# Designing a minibinder against an archaeal PIN-domain protein

The surface covered by this binder is mostly helical, with small and hydrophobic side chains bordered by lysines, arginines and a few acidic residues. It belongs to the target, a putative nucleic-acid-binding protein from Archaea that contains a PIN domain. The binder is a helical miniprotein of 67 residues. All structures and binding effects described here come from computation, not from experiment.

Target sequence: MSAFFDVNVFMDVLERRRGWKASLAVVQLVRNGKIEGYVSALTPPIIYFLRARYTDENRAREDARRILREFRIVPLTEEIILNSYEESRIDDFEDCIQFHSALSTAEVLITRNIKDFEAVKDEIAVMTPEEFLTERRERF

Starting binder: MSEELLRKVERLIELLDEEGEDALGQFDEDDLLIVGYADYKSDPEDATPEERKRLREEAIREYRERH

The predicted pose of the binder on its target:
């Protein structure tokens, strides 16, 4: 089984947002080799940037490397970018890139913000970490 | 529902809150999944301690029924 992870799942863990333990559990499924996990090529630098505001550059880089261990990185191709420019169902451009990267690589998009992807649920399964833990647990 | 499982989940939730990812060495794979689910489901806004305990028991039961 393959799953694409939105950035906010990792930020749940790094910032201990509500639900961070569920987000950590799903991240650990990838780290332990139970599922194939994918992220956008934007995800490592976004995590780095967000963490560097509150730490230093070396720590921010370490945080990104550590939490993303075992994840595969989806290349940011011209095709993904052009599809994202044309995507009118999703308001935020980064979310467009997340969706089109997920669509090419994974069976499910895991995100904290399901509403951001409501308009495209017909094209890919969209789940919160908690939904994934109960809806897909049977396949492992 | 086993009282042993409920106490284990509660202990592991506290351990994660105290130690973060450093606690992971004390979890087997299934423990973390149940703990993550149960902690989320038992933590709605404004839950009393009594309501939180009830919701946790329900979440654990629900999880086990699916697995």
């Amino acid at each position: 089984m393959s799953a694409f992870f939105d950035v906010n799942v990792f930020m749940d863990v790094l910032e201990r947002r509500r639900g961070w333990k569920a987000s950590l559990a799903v991240v650990q499924l990838v780290r332990n080799g139970k599922i194939e996990g994918y992220v956008s090529a934007l995800t490592p630098p976004i995590i780095y940037f967000l963490r560097a505001r509150y730490t230093d550059e070396n720590r921010a880089r370490e945080d990104a490397r550590r939490i993303l261990r075992e994840f595969r990185i989806v290349p940011l191709t011209e095709e993904i970018i052009l599809n994202s420019y044309e995507e009118s169902r999703i308001d935020d451009f980064e979310d467009c890139i997340q969706f089109h990267s997920a669509l090419s690589t994974a069976e499910v998009l895991i995100t904290r913000n399901i509403k951001d992807f409501e308009a495209v649920k017909d094209e890919i399964a969209v789940m919160t970490p908690e939904e994934f833990l109960t809806e897909r647990r049977e396949r492992f | 529902m086993s009282e042993e499982l409920l106490r284990k989940v509660e202990r592991l939730i506290e351990l994660l809150d105290e130690e973060g990812e450093d606690a992971l060495g004390q979890f087997d794979e299934d423990d973390l999944l149940i703990v993550g689910y149960a902690d989320y489901k038992s933590d709605p806004e404004d839950a009393t301690p009594e309501e939180r305990k009830r919701l946790r028991e329900e979440a654990i039961r629900e999880y086990r029924e699916r697995h």

Every mutation is in the binder. Each variant is made from, and compared with, the current lead, which at first is the starting design.

## 1. Positions 19, 32 and 66

Within the binder, changing glutamate 19 to tryptophan, leucine 32 to histidine and arginine 66 to tyrosine greatly decreases predicted affinity. No reliable binding arrangement emerges. In the lead, Glu19 only grazes target Arg16, Leu32 of helix 3 rests on target Ala25 and Gln28, and Arg66 lies against target Thr134. A polar ring may suit Leu32's site poorly, but the three effects cannot be separated.

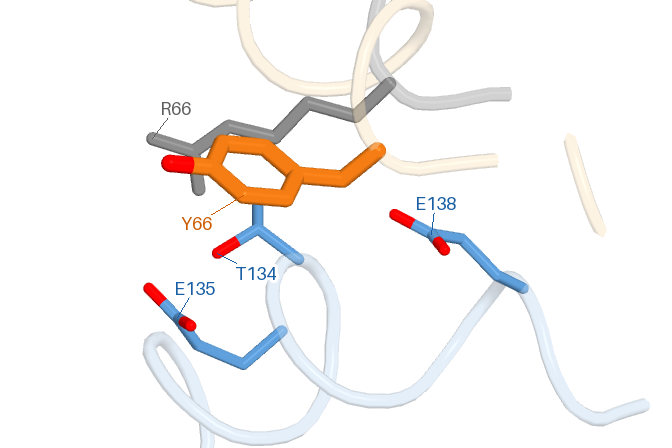
Arginine 66 to tyrosine, overlaid on the lead's pose near target Thr134, Glu135 and Glu138, with the old side chain gray, the new one orange and target residues blue. Here and below, any dashes link polar atoms that lie close in one sampled model; the discussion ignores those that don't recur across predictions.

## 2. Positions 29 and 37

With glutamate 29 to aspartate and tyrosine 37 to histidine, both in helix 3, modelled affinity falls sharply. Asp29 keeps the salt bridge to target Lys34 and adds a hydrogen bond to target Asn32. His37 hydrogen-bonds to target Thr134 but gives up tyrosine's packing on target Glu130, and binder Tyr40 loses a backbone hydrogen bond with target Arg18. New hydrogen bonds need not make up for lost contacts.

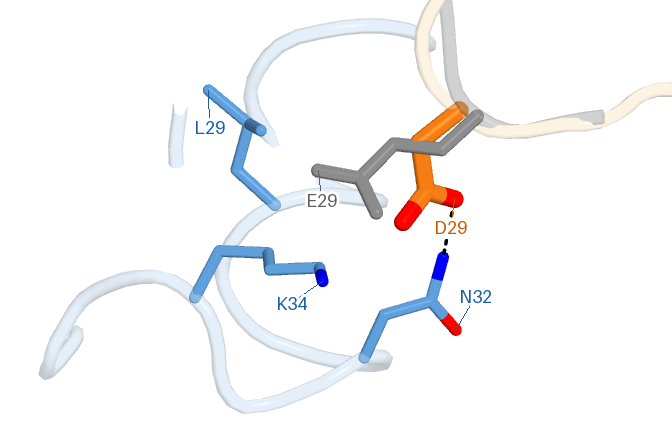
Glutamate 29 to aspartate, with target Leu29, Asn32 and Lys34.

## 3. Positions 19, 40 and 63

Note: combining glutamate 19 to glutamine, tyrosine 40 to serine and tyrosine 63 to glutamine is expected to weaken the complex severely. Tyr40, in helix 3, hydrogen-bonds to target Arg18 and packs against target Arg18, Gly19 and Glu130; little serine keeps only Glu130. Binder Tyr37 also loses its packing. Gln19 stays marginal and Gln63 meets target Arg137, so removing the ring at 40 is the likeliest cause.

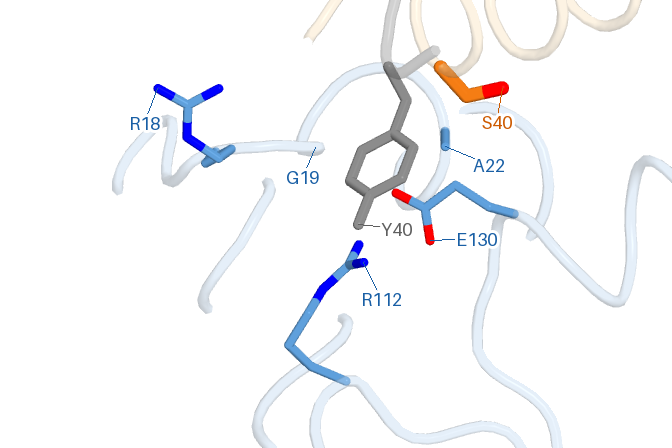
Tyrosine 40 to serine, with target Arg18, Gly19, Arg112 and Glu130.

## 4. Position 33

With leucine 33 to alanine installed, the design is predicted to be a superior binder. Leu33, in helix 3, sits against target Ala25, Leu29 and Leu133, whereas alanine only brushes Ala25 and Leu133. Binder Glu21 gains packing on target Val13. Branched leucine may fit awkwardly, though the contacts do not clearly explain the gain. This variant becomes the current lead.

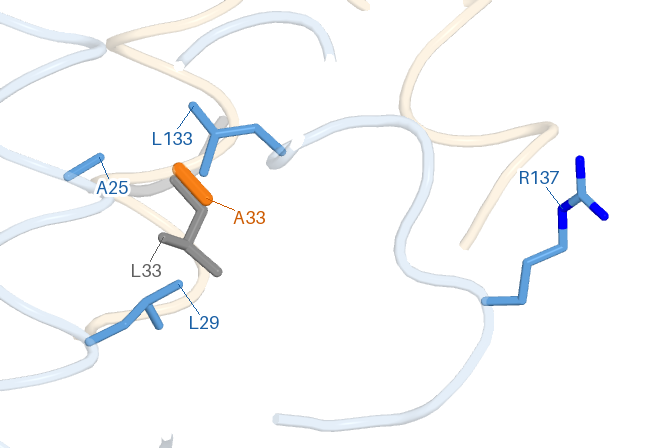
Leucine 33 to alanine, with target Ala25, Leu29 and Leu133.

## 5. Position 33

Alanine 33 to methionine appears inconsequential for predicted binding. The flexible, unbranched chain reaches target Leu29 and Leu133, while binder Glu21 loses its contact with target Val13. The site evidently has room for a long side chain without rewarding it here. The lead keeps Ala33.

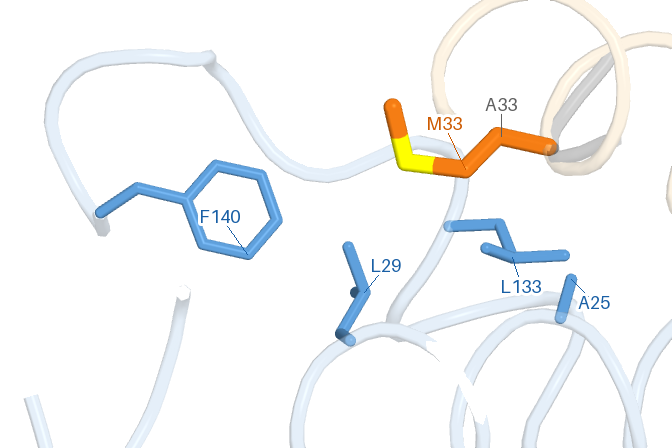
Alanine 33 to methionine, with target Ala25, Leu29 and Leu133.

## 6. Positions 33, 39 and 40

Changing alanine 33 to leucine, aspartate 39 to asparagine and tyrosine 40 to phenylalanine greatly decreases computed affinity, leaving no credible pose. Asparagine lacks the charge for Asp39's salt bridge to target Lys21, and phenylalanine lacks the hydroxyl with which Tyr40 can bond to target Arg18. Leucine 33 is compatible with docking in the starting design, so suspicion falls mainly on those two polar groups.

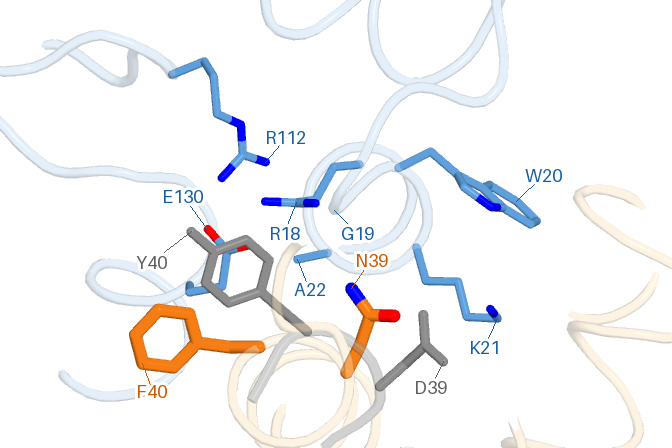
Tyrosine 40 to phenylalanine and aspartate 39 to asparagine, with target Arg18, Lys21 and Glu130.

## 7. Positions 37 and 43

With tyrosine 37 to phenylalanine and aspartate 43 to leucine, predicted affinity drops steeply. Phe37 makes only glancing contact with target Glu130, Leu133 and Thr134. In the loop after helix 3, Leu43 loses the backbone hydrogen bond with target Arg18, as does binder Tyr40. Hydrophobic replacements seem ill matched to these polar surroundings, although either could be responsible.

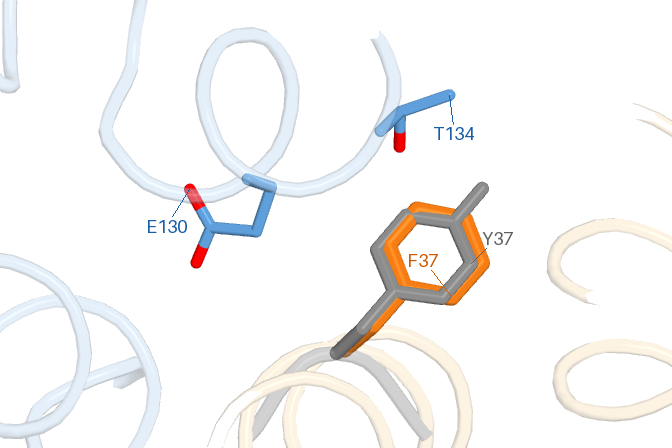
Tyrosine 37 to phenylalanine, with target Glu130 and Thr134.

## 8. Positions 37, 39 and 43

Note: tyrosine 37 to aspartate, aspartate 39 to glutamate and aspartate 43 to glutamate together are expected to weaken the complex drastically. The model finds no dependable pose. Asp37 would replace a packing ring with a negative charge beside target Glu130. The two glutamates preserve charge, but their extra length may misplace it relative to target Lys21 and Arg18.

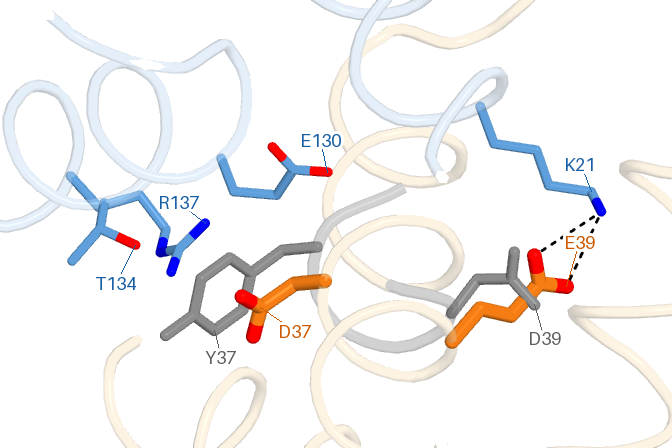
Tyrosine 37 to aspartate and aspartate 39 to glutamate, with target Lys21, Glu130 and Thr134.

## 9. Positions 24, 37 and 66

With leucine 24 to tyrosine, tyrosine 37 to lysine and arginine 66 to lysine installed, the design is predicted to be a far inferior binder. Its placement becomes uncertain. Binder Leu24, in helix 2, packs on target Leu24 and Gln28, where tyrosine may be too bulky. The ring at 37 also goes, and lysine may not reproduce binder Arg66's hydrogen bond to target Thr134 and salt bridge to target Glu135.

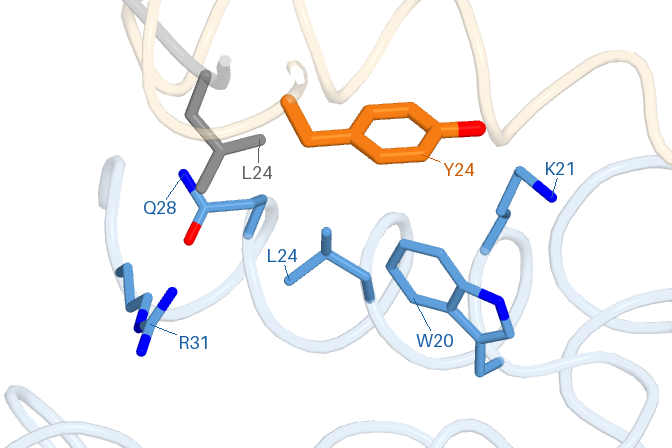
Leucine 24 to tyrosine, overlaid on the lead's pose near target Leu24, Gln28 and Arg31.

## 10. Positions 39 and 43

The pairing of aspartate 39 to tyrosine and aspartate 43 to glutamate appears highly detrimental to predicted binding. No trustworthy complex is found. Tyrosine cannot form the salt bridge to target Lys21, and a longer side chain at 43 may disturb the loop beside target Arg18. This time binder Tyr37 and Tyr40 are unchanged, which suggests that at least one aspartate matters in its own right.

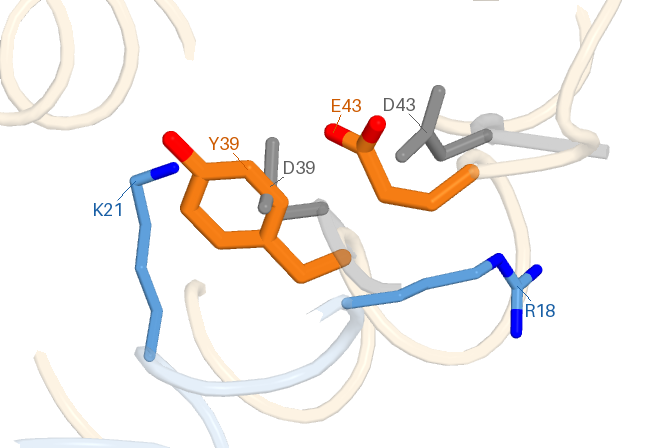
Aspartate 39 to tyrosine and aspartate 43 to glutamate, overlaid on the lead's pose near target Arg18 and Lys21.

## 11. Position 32

Within the binder, the leucine 32 to phenylalanine change greatly decreases predicted affinity, and no convincing pose remains. Leu32 nestles against target Leu24, Ala25 and Gln28. Both side chains are hydrophobic, so this single mutation points to shape: a broad, rigid ring probably cannot fit against the target helix.

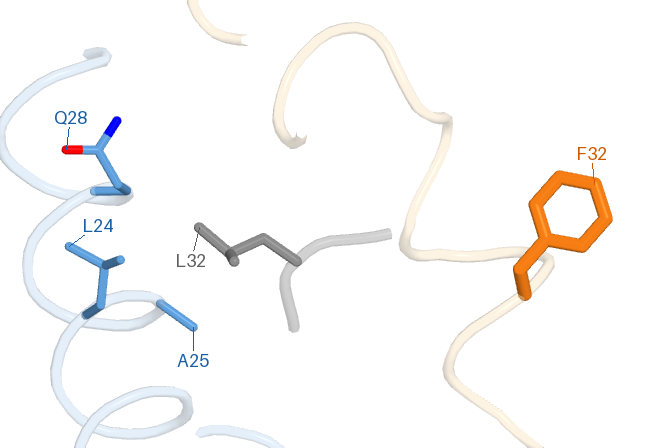
Leucine 32 to phenylalanine, overlaid on the lead's pose near target Leu24, Ala25 and Gln28.

## 12. Position 20

With glycine 20 to glutamine, computed affinity falls a long way and docking becomes unreliable. Gly20, in the turn between helices 1 and 2, makes only faint contact with target Arg16 and Trp20. Glycine permits backbone angles that other residues resist, so glutamine may distort the turn or crowd the target. Sparse contact does not make a position free to vary.

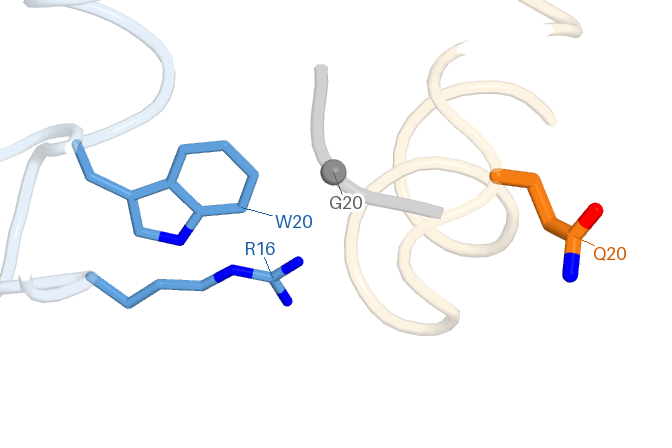
Glycine 20 to glutamine, overlaid on the lead's pose near target Arg16 and Trp20.

## 13. Positions 27, 29 and 67

Note: phenylalanine 27 to isoleucine, glutamate 29 to aspartate and histidine 67 to asparagine together are expected to strengthen the complex. Loop position 27 has no persistent target contact before or after. Asp29 retains the salt bridge to target Lys34, hydrogen-bonds to target Asn32 and packs on target Leu29 and Asn32. Terminal Asn67 shifts from target Leu133 and Thr134 toward Arg137, and binder Tyr63 gains packing on target Leu133.

No single mutation can be credited, but tolerance of Asp29 here suggests that His37 was the trouble in variant 2. All three enter the current lead.

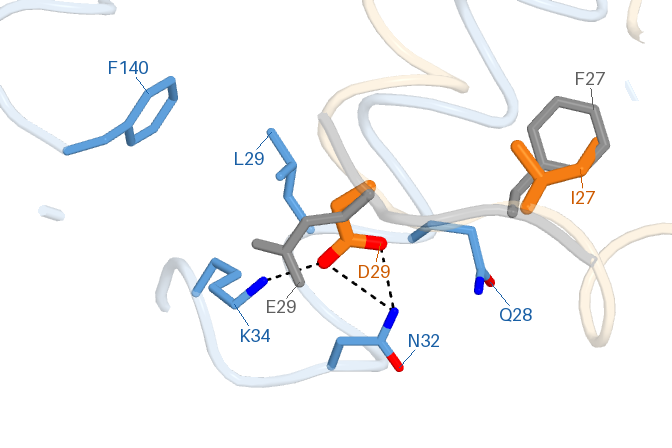
Glutamate 29 to aspartate and phenylalanine 27 to isoleucine, with target Leu29, Asn32 and Lys34.

## 14. Positions 33 and 44

With alanine 33 to methionine and proline 44 to valine installed, the design is predicted to be a superior binder. Met33 again reaches target Leu29 and Leu133. Val44 has no lasting target contact, but neighboring Asp43 now packs on target Arg18. Removing proline may let this loop settle. Since methionine alone was neutral in an earlier lead, the gain could come from valine or from the combination. Both are carried forward.

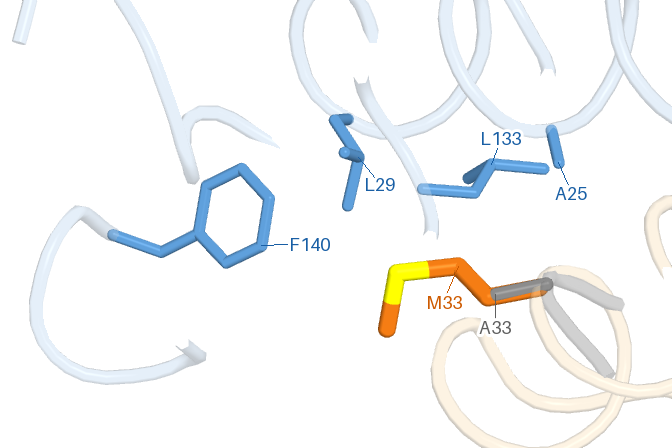
Alanine 33 to methionine, with target Leu29, Leu133 and Phe140.

## 15. Position 67

Asparagine 67 to histidine appears inconsequential for modelled binding. In this comparison both residues hydrogen-bond to the backbone of target Leu133, with asparagine leaning on target Arg137 and histidine on target Thr134. Either polar side chain seems adequate at the binder's end, and Asn67 stays.

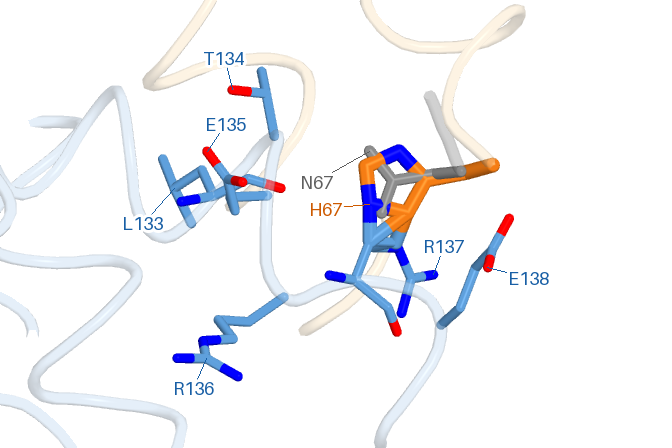
Asparagine 67 to histidine, with target Leu133, Thr134 and Arg137.

## 16. Position 19

The glutamate 19 to histidine change leaves predicted affinity essentially unaltered. Both side chains, at the end of helix 1, only skim target Arg16. The negative charge apparently contributes little, and the lead is unchanged.

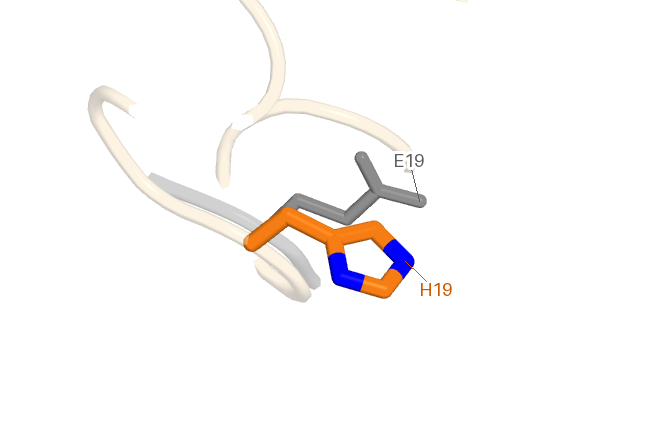
Glutamate 19 to histidine, with no target residue near enough to be drawn.

## 17. Position 19

With glutamate 19 to methionine, computed affinity stays about where it was. Methionine also just grazes target Arg16, so its hydrophobic chain probably finds nothing to bury against. Glu19 is retained.

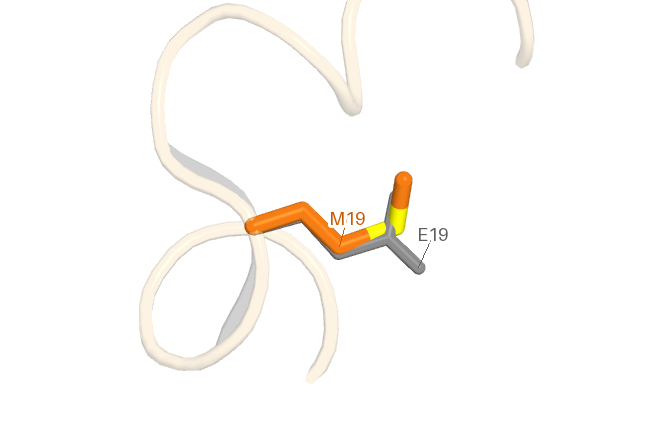
Glutamate 19 to methionine, with no target residue within drawing range.

## 18. Positions 32 and 37

Note: leucine 32 to valine with tyrosine 37 to arginine is expected to weaken the complex severely. No well-defined pose survives. Valine is shorter and less helix-friendly, and may fall short of target Leu24, Ala25 and Gln28. Arginine could in principle pair with target Glu130, but it sacrifices the aromatic ring. Their separate effects are unknown.

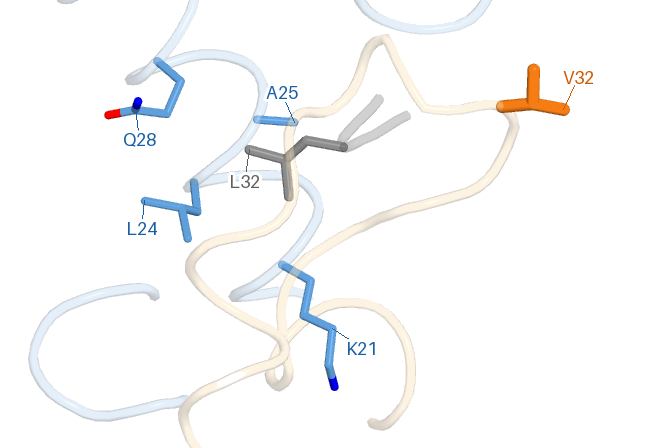
Leucine 32 to valine, overlaid on the lead's pose near target Leu24, Ala25 and Gln28.

## 19. Position 37

With tyrosine 37 to lysine installed, the design is predicted to be a far inferior binder, again without a reliable pose. This mutation isolates position 37. Tyrosine's broad packing on target Glu130 and Thr134 seems to matter more than any attraction a flexible positive chain could offer the glutamate.

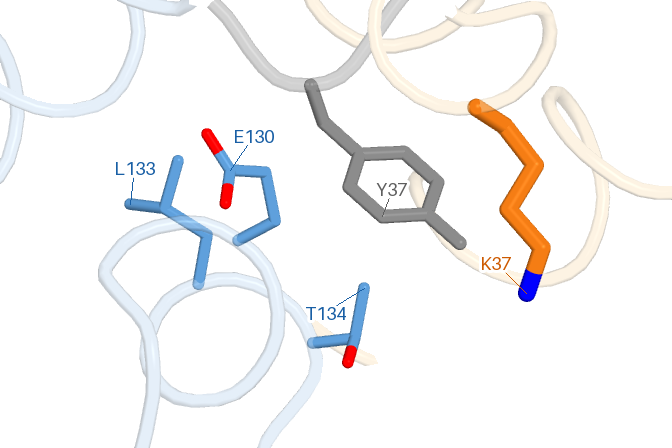
Tyrosine 37 to lysine, overlaid on the lead's pose near target Glu130, Leu133 and Thr134.

## What the target asks of a binder

The best design is variant 14, which differs from the start by Ile27, Asp29, Met33, Val44 and Asn67. Its interface is modelled with confidence, and it is predicted to bind far better than the starting design.

Final binder: MSEELLRKVERLIELLDEEGEDALGQIDDDDLMIVGYADYKSDVEDATPEERKRLREEAIREYRERN

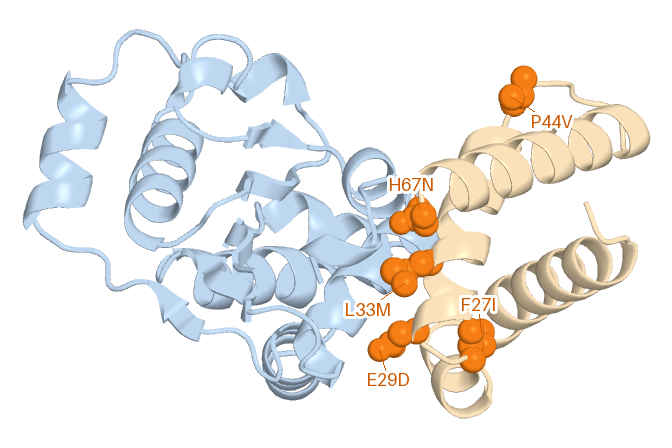
The final complex, with the target pale blue, the binder pale orange and side chains that differ from the start as orange spheres.

The predictions favor an interface carried by helix 3. They call for leucine at 32, against target Leu24, Ala25 and Gln28, and tyrosine at 37, across target Glu130 and Thr134. They also favor Tyr40 and short acidic side chains at 39 and 43, facing target Lys21 and Arg18, though these were only changed in combinations. At 33, alanine or methionine seems preferable to leucine.

Around this center, the final model keeps binder Leu16 and Leu24 in hydrophobic contacts, while binder Asp17, Glu21 and Asp29 pair with basic target residues. Position 19 accepts varied chemistry, and 67 takes asparagine or histidine.

The predictions argue against a ring at 32, replacing the tyrosine at 37, removing the negative charges facing target Lys21 and Arg18, and giving up the glycine in the turn at 20.